Side-chain swaps in a nanobody designed against a bacterial ankyrin

The target is a bacterial ankyrin: MTSSKQDQNEHGIAHFAALKTAIANGEEQTVKELLPTGPMQDIEKDYLIELAKLNNNRTIINLLQNIPSKD

The starting nanobody, numbered sequentially along its chain, is: EVQVVESGGGLVQPGGSLRLSCAASGFSSGSSIGIMGWYRQAPGNQHERVAIITTSGTPEYPDSVKGRFTISRDNAKNTGYLQMNSLKSEDTAVYYCATLIEDENGDTRAYWGQGTQVTVSS

Predicted structure:
């Protein structure tokens, strides 16, 4: 598995900012690679889904909807 | 420390109205509220999204409340509102406000209030 990194060597479990950018750019494969490994808070999920809706990217919307909800 | 505090819950008859408020405070001057949302939970149910509003002010509602509830925000006061009209017994729940706060680096964190009870009963 090869991933392309354009960011500085920042660390983190899930980079919300990077996921936001991938969604805004319609980068479907990058979104798959950045999906969180655990549940996501409802407000975070809803925000990302609304962002994906602005681009009308149904593939990304479906990926985000499948993330388990936290709390 | 960041605080999110709901207010405005209470007991109301069917057909009545309530206005909920959500005040966010304690975040750094370089941070901003990206999105605010209201969620509710009745006993035995999972959380249900009730309303969200983005930074641009675009609201989103599920069909269950569309036309009856209106979300708004006052960015100068860092406060969001949920106007609930034509209330039904099915709206009885604890209502939670959530905010997504973004710092200058683009890092985000979600903050939840403690909940405010809304009871619709004759």
């Amino acid at each position: 598995m090869t991933s392309s990194k354009q960011d500085q060597n920042e660390h983190g479990i899930a980079h919300f900012a990077a996921l936001k950018t991938a969604i805004a750019n319609g980068e479907e494969q990058t979104v798959k690679e950045l999906l969180p490994t655990g549940p996501m808070q409802d407000i975070e999920k809803d925000y990302l889904i609304e962002l994906a809706k602005l681009n009308n990217n149904r593939t990304i919307i479906n990926l985000l909807q499948n993330i388990p909800s936290k709390d | 420390e960041v605080q999110v505090v709901e207010s405005g819950g209470g007991l109301v008859q069917p057909g009545g109205s309530l206005r909920l408020s959500c005040a966010a405070s304690g975040f750094s001057s370089g941070s901003s509220i990206g999105i605010m949302g209201w969620y509710r939970q009745a006993p035995g149910n999972q959380h249900e999204r009730v309303a969200i509003i983005t930074t641009s002010g675009t609201p989103e509602y599920p069909d269950s409340v569309k036309g009856r509830f209106t979300i708004s925000r006052d960015n100068a006061k860092n406060t969001g509102y949920l106007q609930m009209n034509s209330l039904k017994s099915e709206d009885t729940a604890v209502y939670y406000c959530a905010t997504l706060i973004e710092d200058e680096n683009g890092d985000t964190r979600a903050y939840w209030g403690q909940g405010t009870q809304v009871t619709v009963s004759s």

All structures and binding outcomes described here are computational predictions, not measurements.

The first design, M36W/L100F, is predicted to bind worse than the starting sequence. Binder L100, in CDR3, originally rests against target I43, E44 and Y47, while M36 in CDR1 only grazes I43. With both enlarged, the nanobody cannot be placed reliably on the target. The aromatic rings may crowd the site, but neither swap is tested alone.

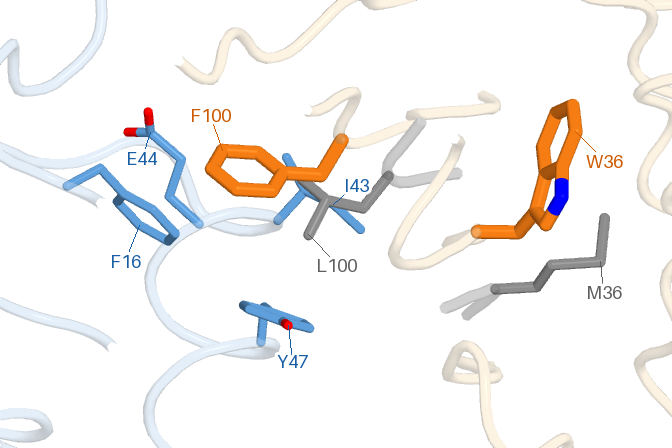
M36W/L100F near target F16, I43, E44 and Y47, with old side chains in gray, new ones in orange and target residues in blue. The close-ups each come from a single predicted structure, whose polar contacts are dashed; the text goes by what most predictions agree on, which may be fewer bonds.

I35P/I52A/T108R is expected to reduce affinity sharply. In the parent sequence, binder I35 contacts target I43 and Y47, binder I52 meets D46 and E50, and binder T108 lies against F16. The variant has no dependable binding mode, plausibly because the swaps disturb packing in all three CDRs at once.

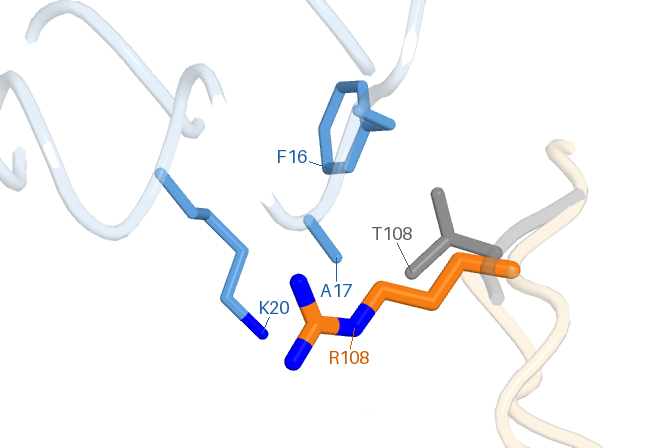
T108R laid onto the earlier pose, beside target F16, A17 and K20.

D107Y is predicted to be advantageous and enters the parent sequence. The CDR3 aspartate has no lasting contact, whereas tyrosine lies across target I13, A14 and A17, and the backbone of binder G106 gains a hydrogen bond to target K20. This nonpolar helix face probably suits a broad ring better than a short, charged side chain.

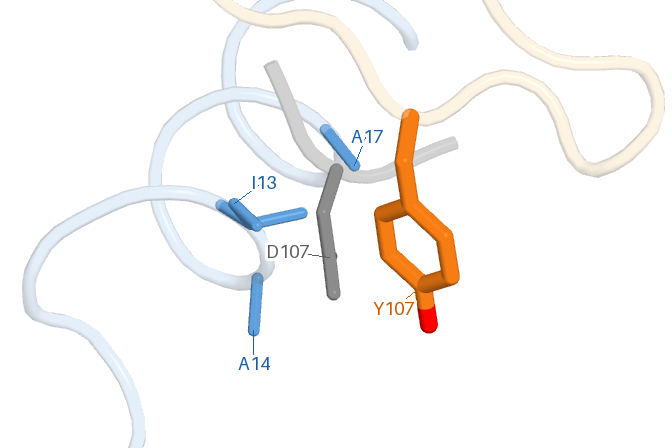
D107Y with target I13, A14 and A17.

With R109I/A110R, predicted affinity is far lower. Binder R109 in the parent sequence touches target I13, and binder A110 sits just within reach of target Q41, I43 and E44. No credible complex emerges for the variant, so its contacts cannot explain the loss.

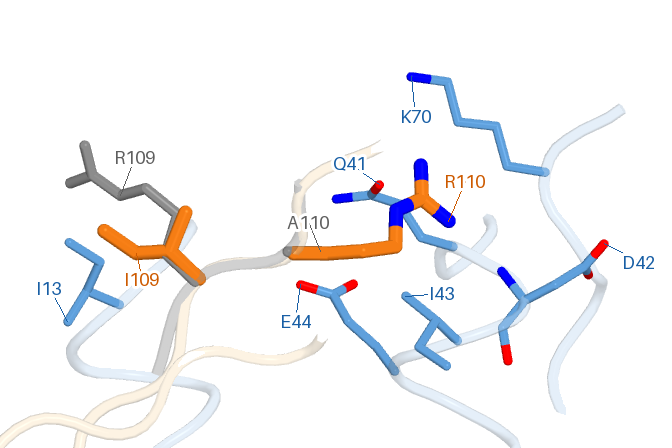
R109I/A110R laid onto the earlier pose, near target I13, Q41, I43 and E44.

The design G37F/Y107M/T108S is predicted to bind much worse. It replaces the tyrosine covering target I13, A14 and A17, trims the side chain next to target F16, and puts a ring where binder G37 skims target I43. Crowding or lost packing could be responsible, but the model settles on no clear arrangement.

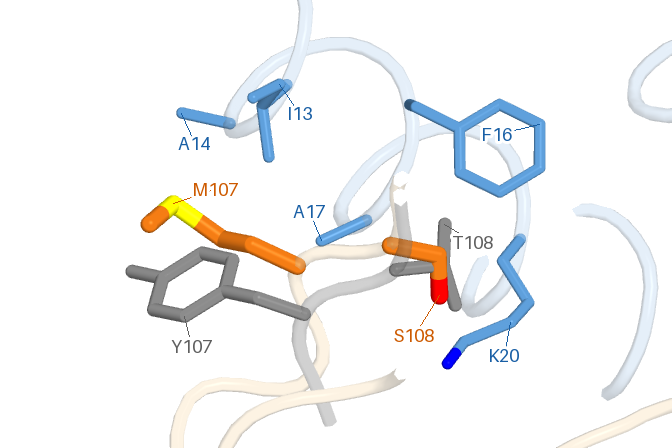
Y107M/T108S with target I13, A14, F16, A17 and K20.

A110R alone is predicted to be strongly damaging. The light contact of alanine with target Q41, I43 and E44 gives way to a complex that cannot be modelled reliably. A long side chain seems hard to accommodate here with the rest of CDR3 as it stands.

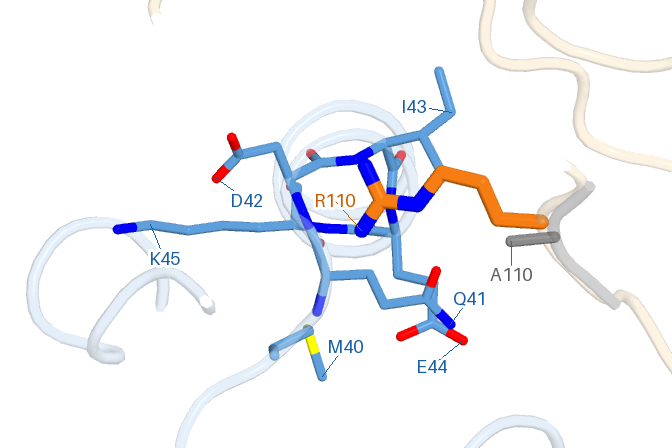
A110R laid onto the earlier pose, beside target residues M40 to K45.

I35V is expected to reduce affinity. The shorter CDR1 side chain still meets target I43 and Y47, but the nanobody shifts. Binder R49 and T54 gain contact with target D46 and Y47, respectively, while binder G106 loses its hydrogen bond to K20 and Y107 leaves target A17. The cost in this parent sequence may therefore arise in CDR3, away from the swap.

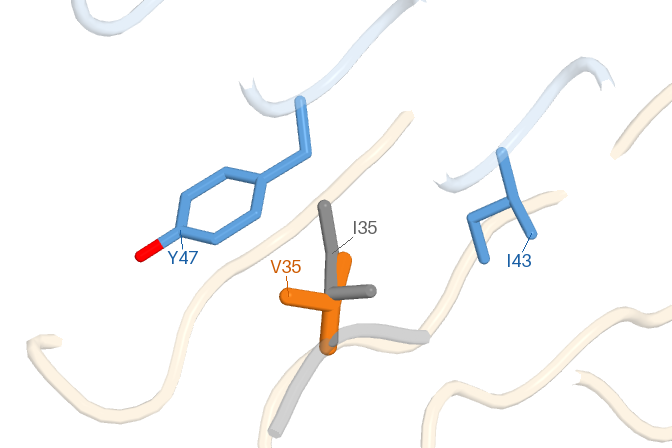
I35V with target I43 and Y47, the old binder laid onto the new pose.

E60R/Y107I is predicted to be tolerated, with affinity about unchanged, and is not carried forward. In CDR2, arginine turns a like-charge pairing with target E50 into a salt bridge, although it approaches the positive target K53. Binder H47 also gains contact with target D71. Isoleucine at 107 keeps only target I13, and the hydrogen bond from binder G106 disappears. Gains and losses may cancel.

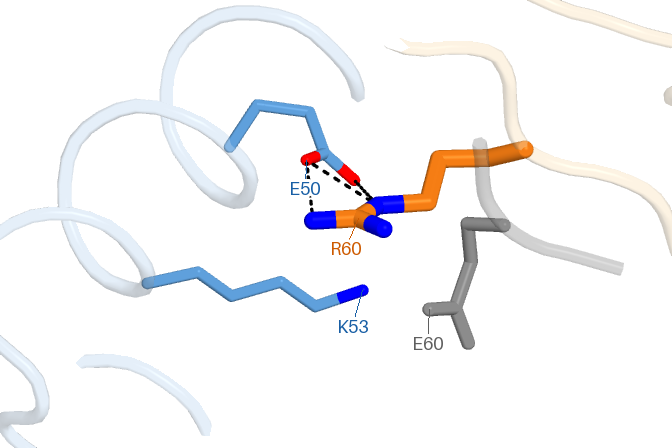
E60R with target E50 and K53.

For T108V, predicted affinity is lower. Valine contacts target F16 as threonine does, yet binder G106 loses its bond to target K20 and binder Y107 no longer reaches A17. Exchanging a hydroxyl for a methyl group appears to unsettle the neighboring loop residues without finding new partners in this setting.

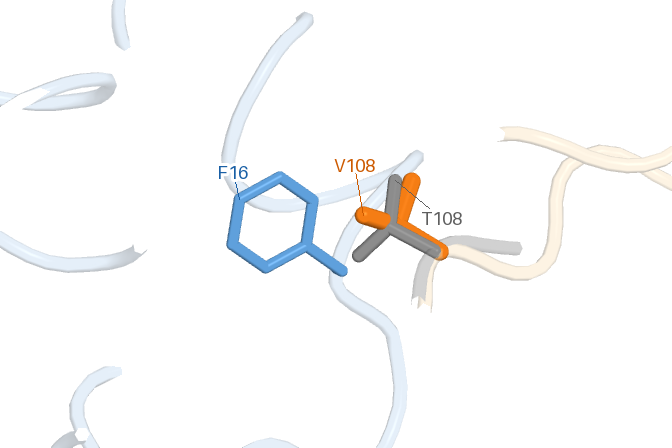
T108V with target F16, the old binder laid onto the new pose.

E60D/A110K is expected to reduce affinity greatly. Binder position 60, close to target E50, stays negative, while a long cation replaces the alanine near target Q41, I43 and E44. The nanobody's placement becomes uncertain. The resemblance to A110R casts suspicion on the lysine, although this design does not separate the swaps.

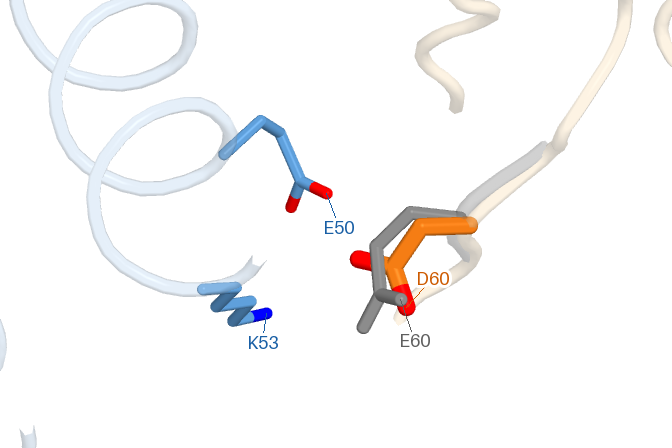
E60D laid onto the earlier pose, with target E50 and K53.

The design G34V/T54R is predicted to bind better, and both swaps join Y107 in the parent sequence. Binder G34 has no consistent partner, but valine reaches target Y47. At binder position 54, threonine's contact with target E50 gives way to arginine lying against target Y47 and L54. Fuller burial of the Y47 ring is a plausible reason, with the share of each swap unknown.

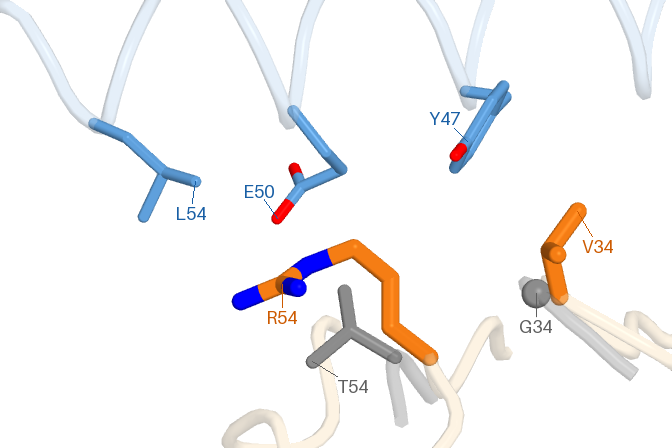
G34V/T54R with target Y47, E50 and L54.

A110R, made in this new parent sequence, is predicted to bind far worse. Alanine still only brushes target Q41, I43 and E44, and arginine again yields no trustworthy complex. The changes in CDR1 and CDR2 apparently do not help it fit.

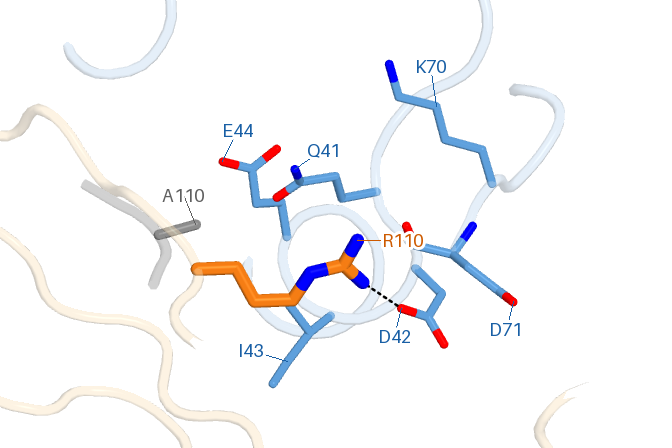
A110R with target Q41, D42, I43, E44, K70 and D71.

T108V/R109I/A110R is expected to enhance affinity, and all three swaps are kept. The nanobody repositions, and where alanine made only glancing contact, binder R110 forms salt bridges with target D7 and E44, makes a backbone hydrogen bond to Q8, and lies along Q8, Q41, I43 and E44. Binder V108 adds target K20 and Y47 to its contact with F16, and binder I109 touches Q6 as well as I13. Framework Y39 trades its hydrogen bond to target D46 for bonds to D42 and the I43 backbone, while binder I52 and R54 leave target E50 and Y47, respectively.

Both T108V and R109I/A110R lower predicted affinity in an earlier parent sequence. The swaps therefore seem to cooperate, perhaps because nonpolar residues at 108 and 109 favor an orientation in which arginine can reach the acidic side chains.

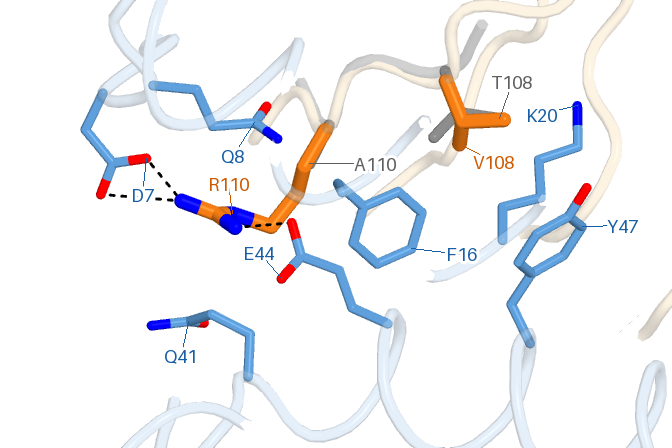
T108V/A110R with target D7, Q8, F16, K20, E44 and Y47, the old binder laid onto the new pose.

The reversion R54T is predicted to be highly damaging. In the repositioned complex, binder R54 forms a salt bridge with target D46 and leans on E50, whereas threonine scarcely reaches E50. The salt bridge from binder R49 to target D42 also goes, as does the bond from binder Y39 to the I43 backbone. Despite some new CDR3 contacts, this acidic surface appears to need the length and charge of arginine.

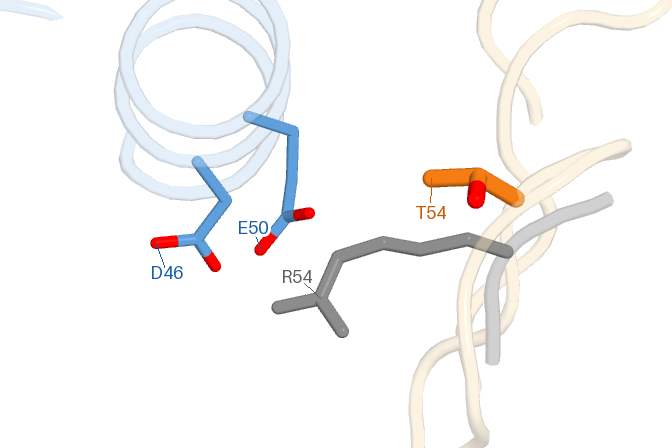
R54T with target D46 and E50.

With I35V in the current parent sequence, predicted affinity is higher, and the swap is retained. Both side chains contact target I43 and Y47, so the contacts do not explain the gain. Since the same swap is unfavorable earlier, its effect probably depends on intervening changes, such as the neighboring binder V34 or the new orientation.

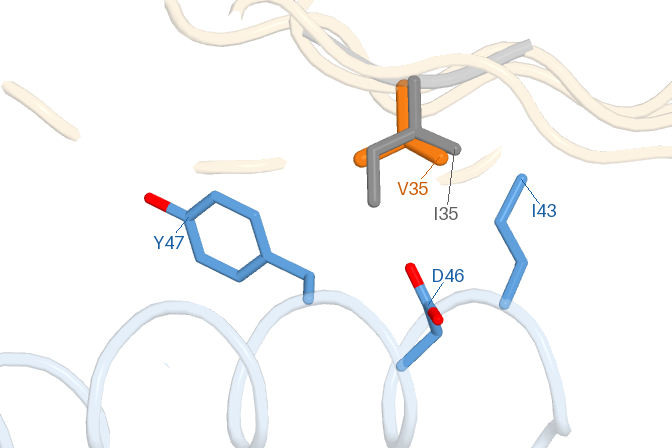
I35V with target I43, D46 and Y47.

R54N/T99M/V108L is predicted to bind much worse. Asparagine removes the charge with which binder R54 now pairs with target D46 and E50. Methionine enlarges a residue at the edge of target I43, and leucine enlarges one seated against target F16, K20 and Y47. No well-defined complex results. The lost charge is a likely contributor, given R54T, but added bulk may also matter.

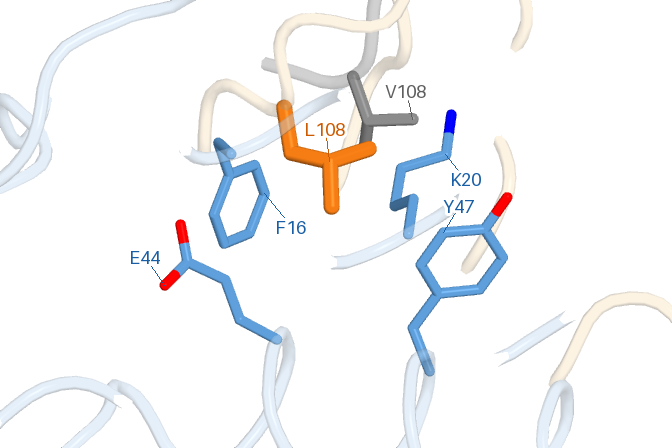
V108L with target F16, K20, E44 and Y47.

Y107D is expected to reduce affinity substantially. The binder tyrosine covers target I13 and A17, while aspartate makes only marginal contact with them and K20. Binder R110 gains a hydrogen bond to target Q41 but loses packing against Q8 and E44, and binder Y39 loses its bond to the I43 backbone. The ring may thus help steady the wider interface.

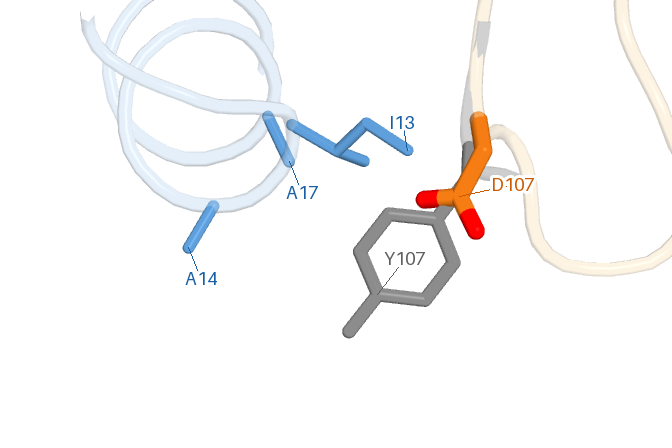
Y107D with target I13, A14 and A17.

Predicted affinity is lower for M36Y. Neither side chain does more than graze target I43, but binder V35 loses contact with target Y47, while binder R49 gains packing against D42. The effect looks indirect, with the ring possibly displacing the adjacent part of CDR1, which would also fit the earlier design containing M36W.

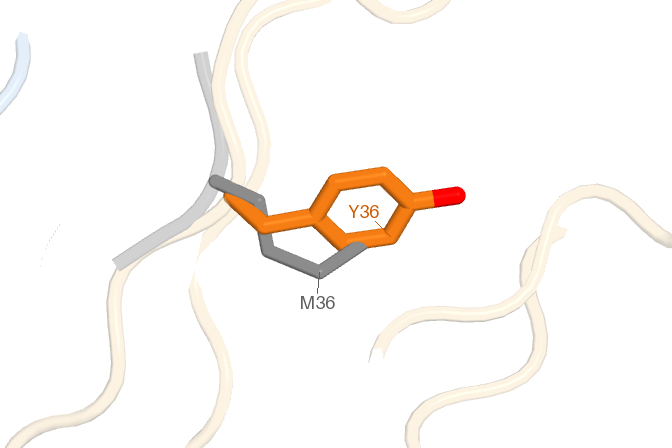
M36Y, with no target residue close enough to be drawn.

R110A is predicted to be severely damaging. Alanine gives up the salt bridges to target D7 and E44 and the hydrogen bond to Q8, retaining only faint contact with Q41 and I43. The nanobody shifts: binder Y39 returns from target D42 to D46, binder V34 leaves Y47, and binder R49 loses its salt bridge to D42. Arginine appears to hold the newer orientation in place.

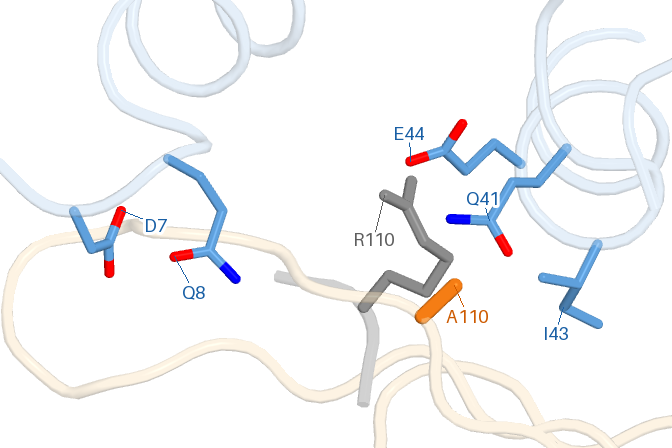
R110A with target D7, Q8, Q41, I43 and E44.

The best design overall carries G34V/I35V/T54R/D107Y/T108V/R109I/A110R. Its interface is modelled with confidence, and it is predicted to bind far better than the starting nanobody. Its sequence is: EVQVVESGGGLVQPGGSLRLSCAASGFSSGSSIVVMGWYRQAPGNQHERVAIIRTSGTPEYPDSVKGRFTISRDNAKNTGYLQMNSLKSEDTAVYYCATLIEDENGYVIRYWGQGTQVTVSS

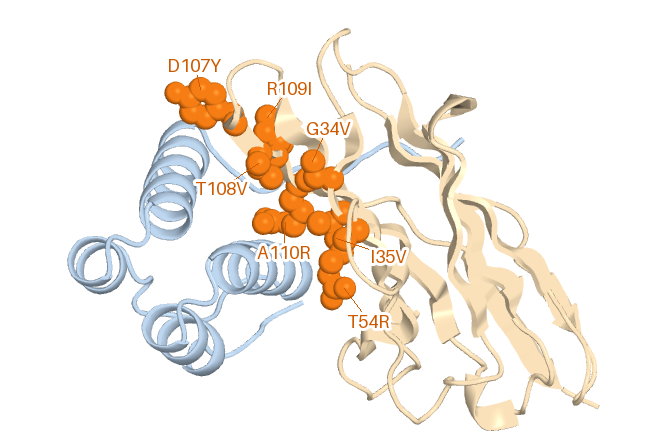
The whole final complex, with the target in pale blue, the binder in pale orange and side chains that differ from the start as orange spheres.

Against this target, the predictions favor nonpolar cover for two helical patches. Binder V34, V35 and L100 gather around target I43 and Y47, while an aromatic Y107 and the branched V108 and I109 cover target I13, F16 and A17. They also favor long, positive side chains facing the acidic surfaces: binder R49 at target D42 and D46, R54 at D46 and E50, and R110 at D7 and E44. Binder Y39 adds hydrogen bonds to target D42 and I43, and binder E102 and the G106 backbone engage target K20.

The predictions disfavor aromatic residues at binder position 36, aspartate at 107 and, in the final orientation, short neutral side chains at 54 or 110. Context matters as well: R110 is favored only alongside V108 and I109, and V35 only once the other retained swaps are present.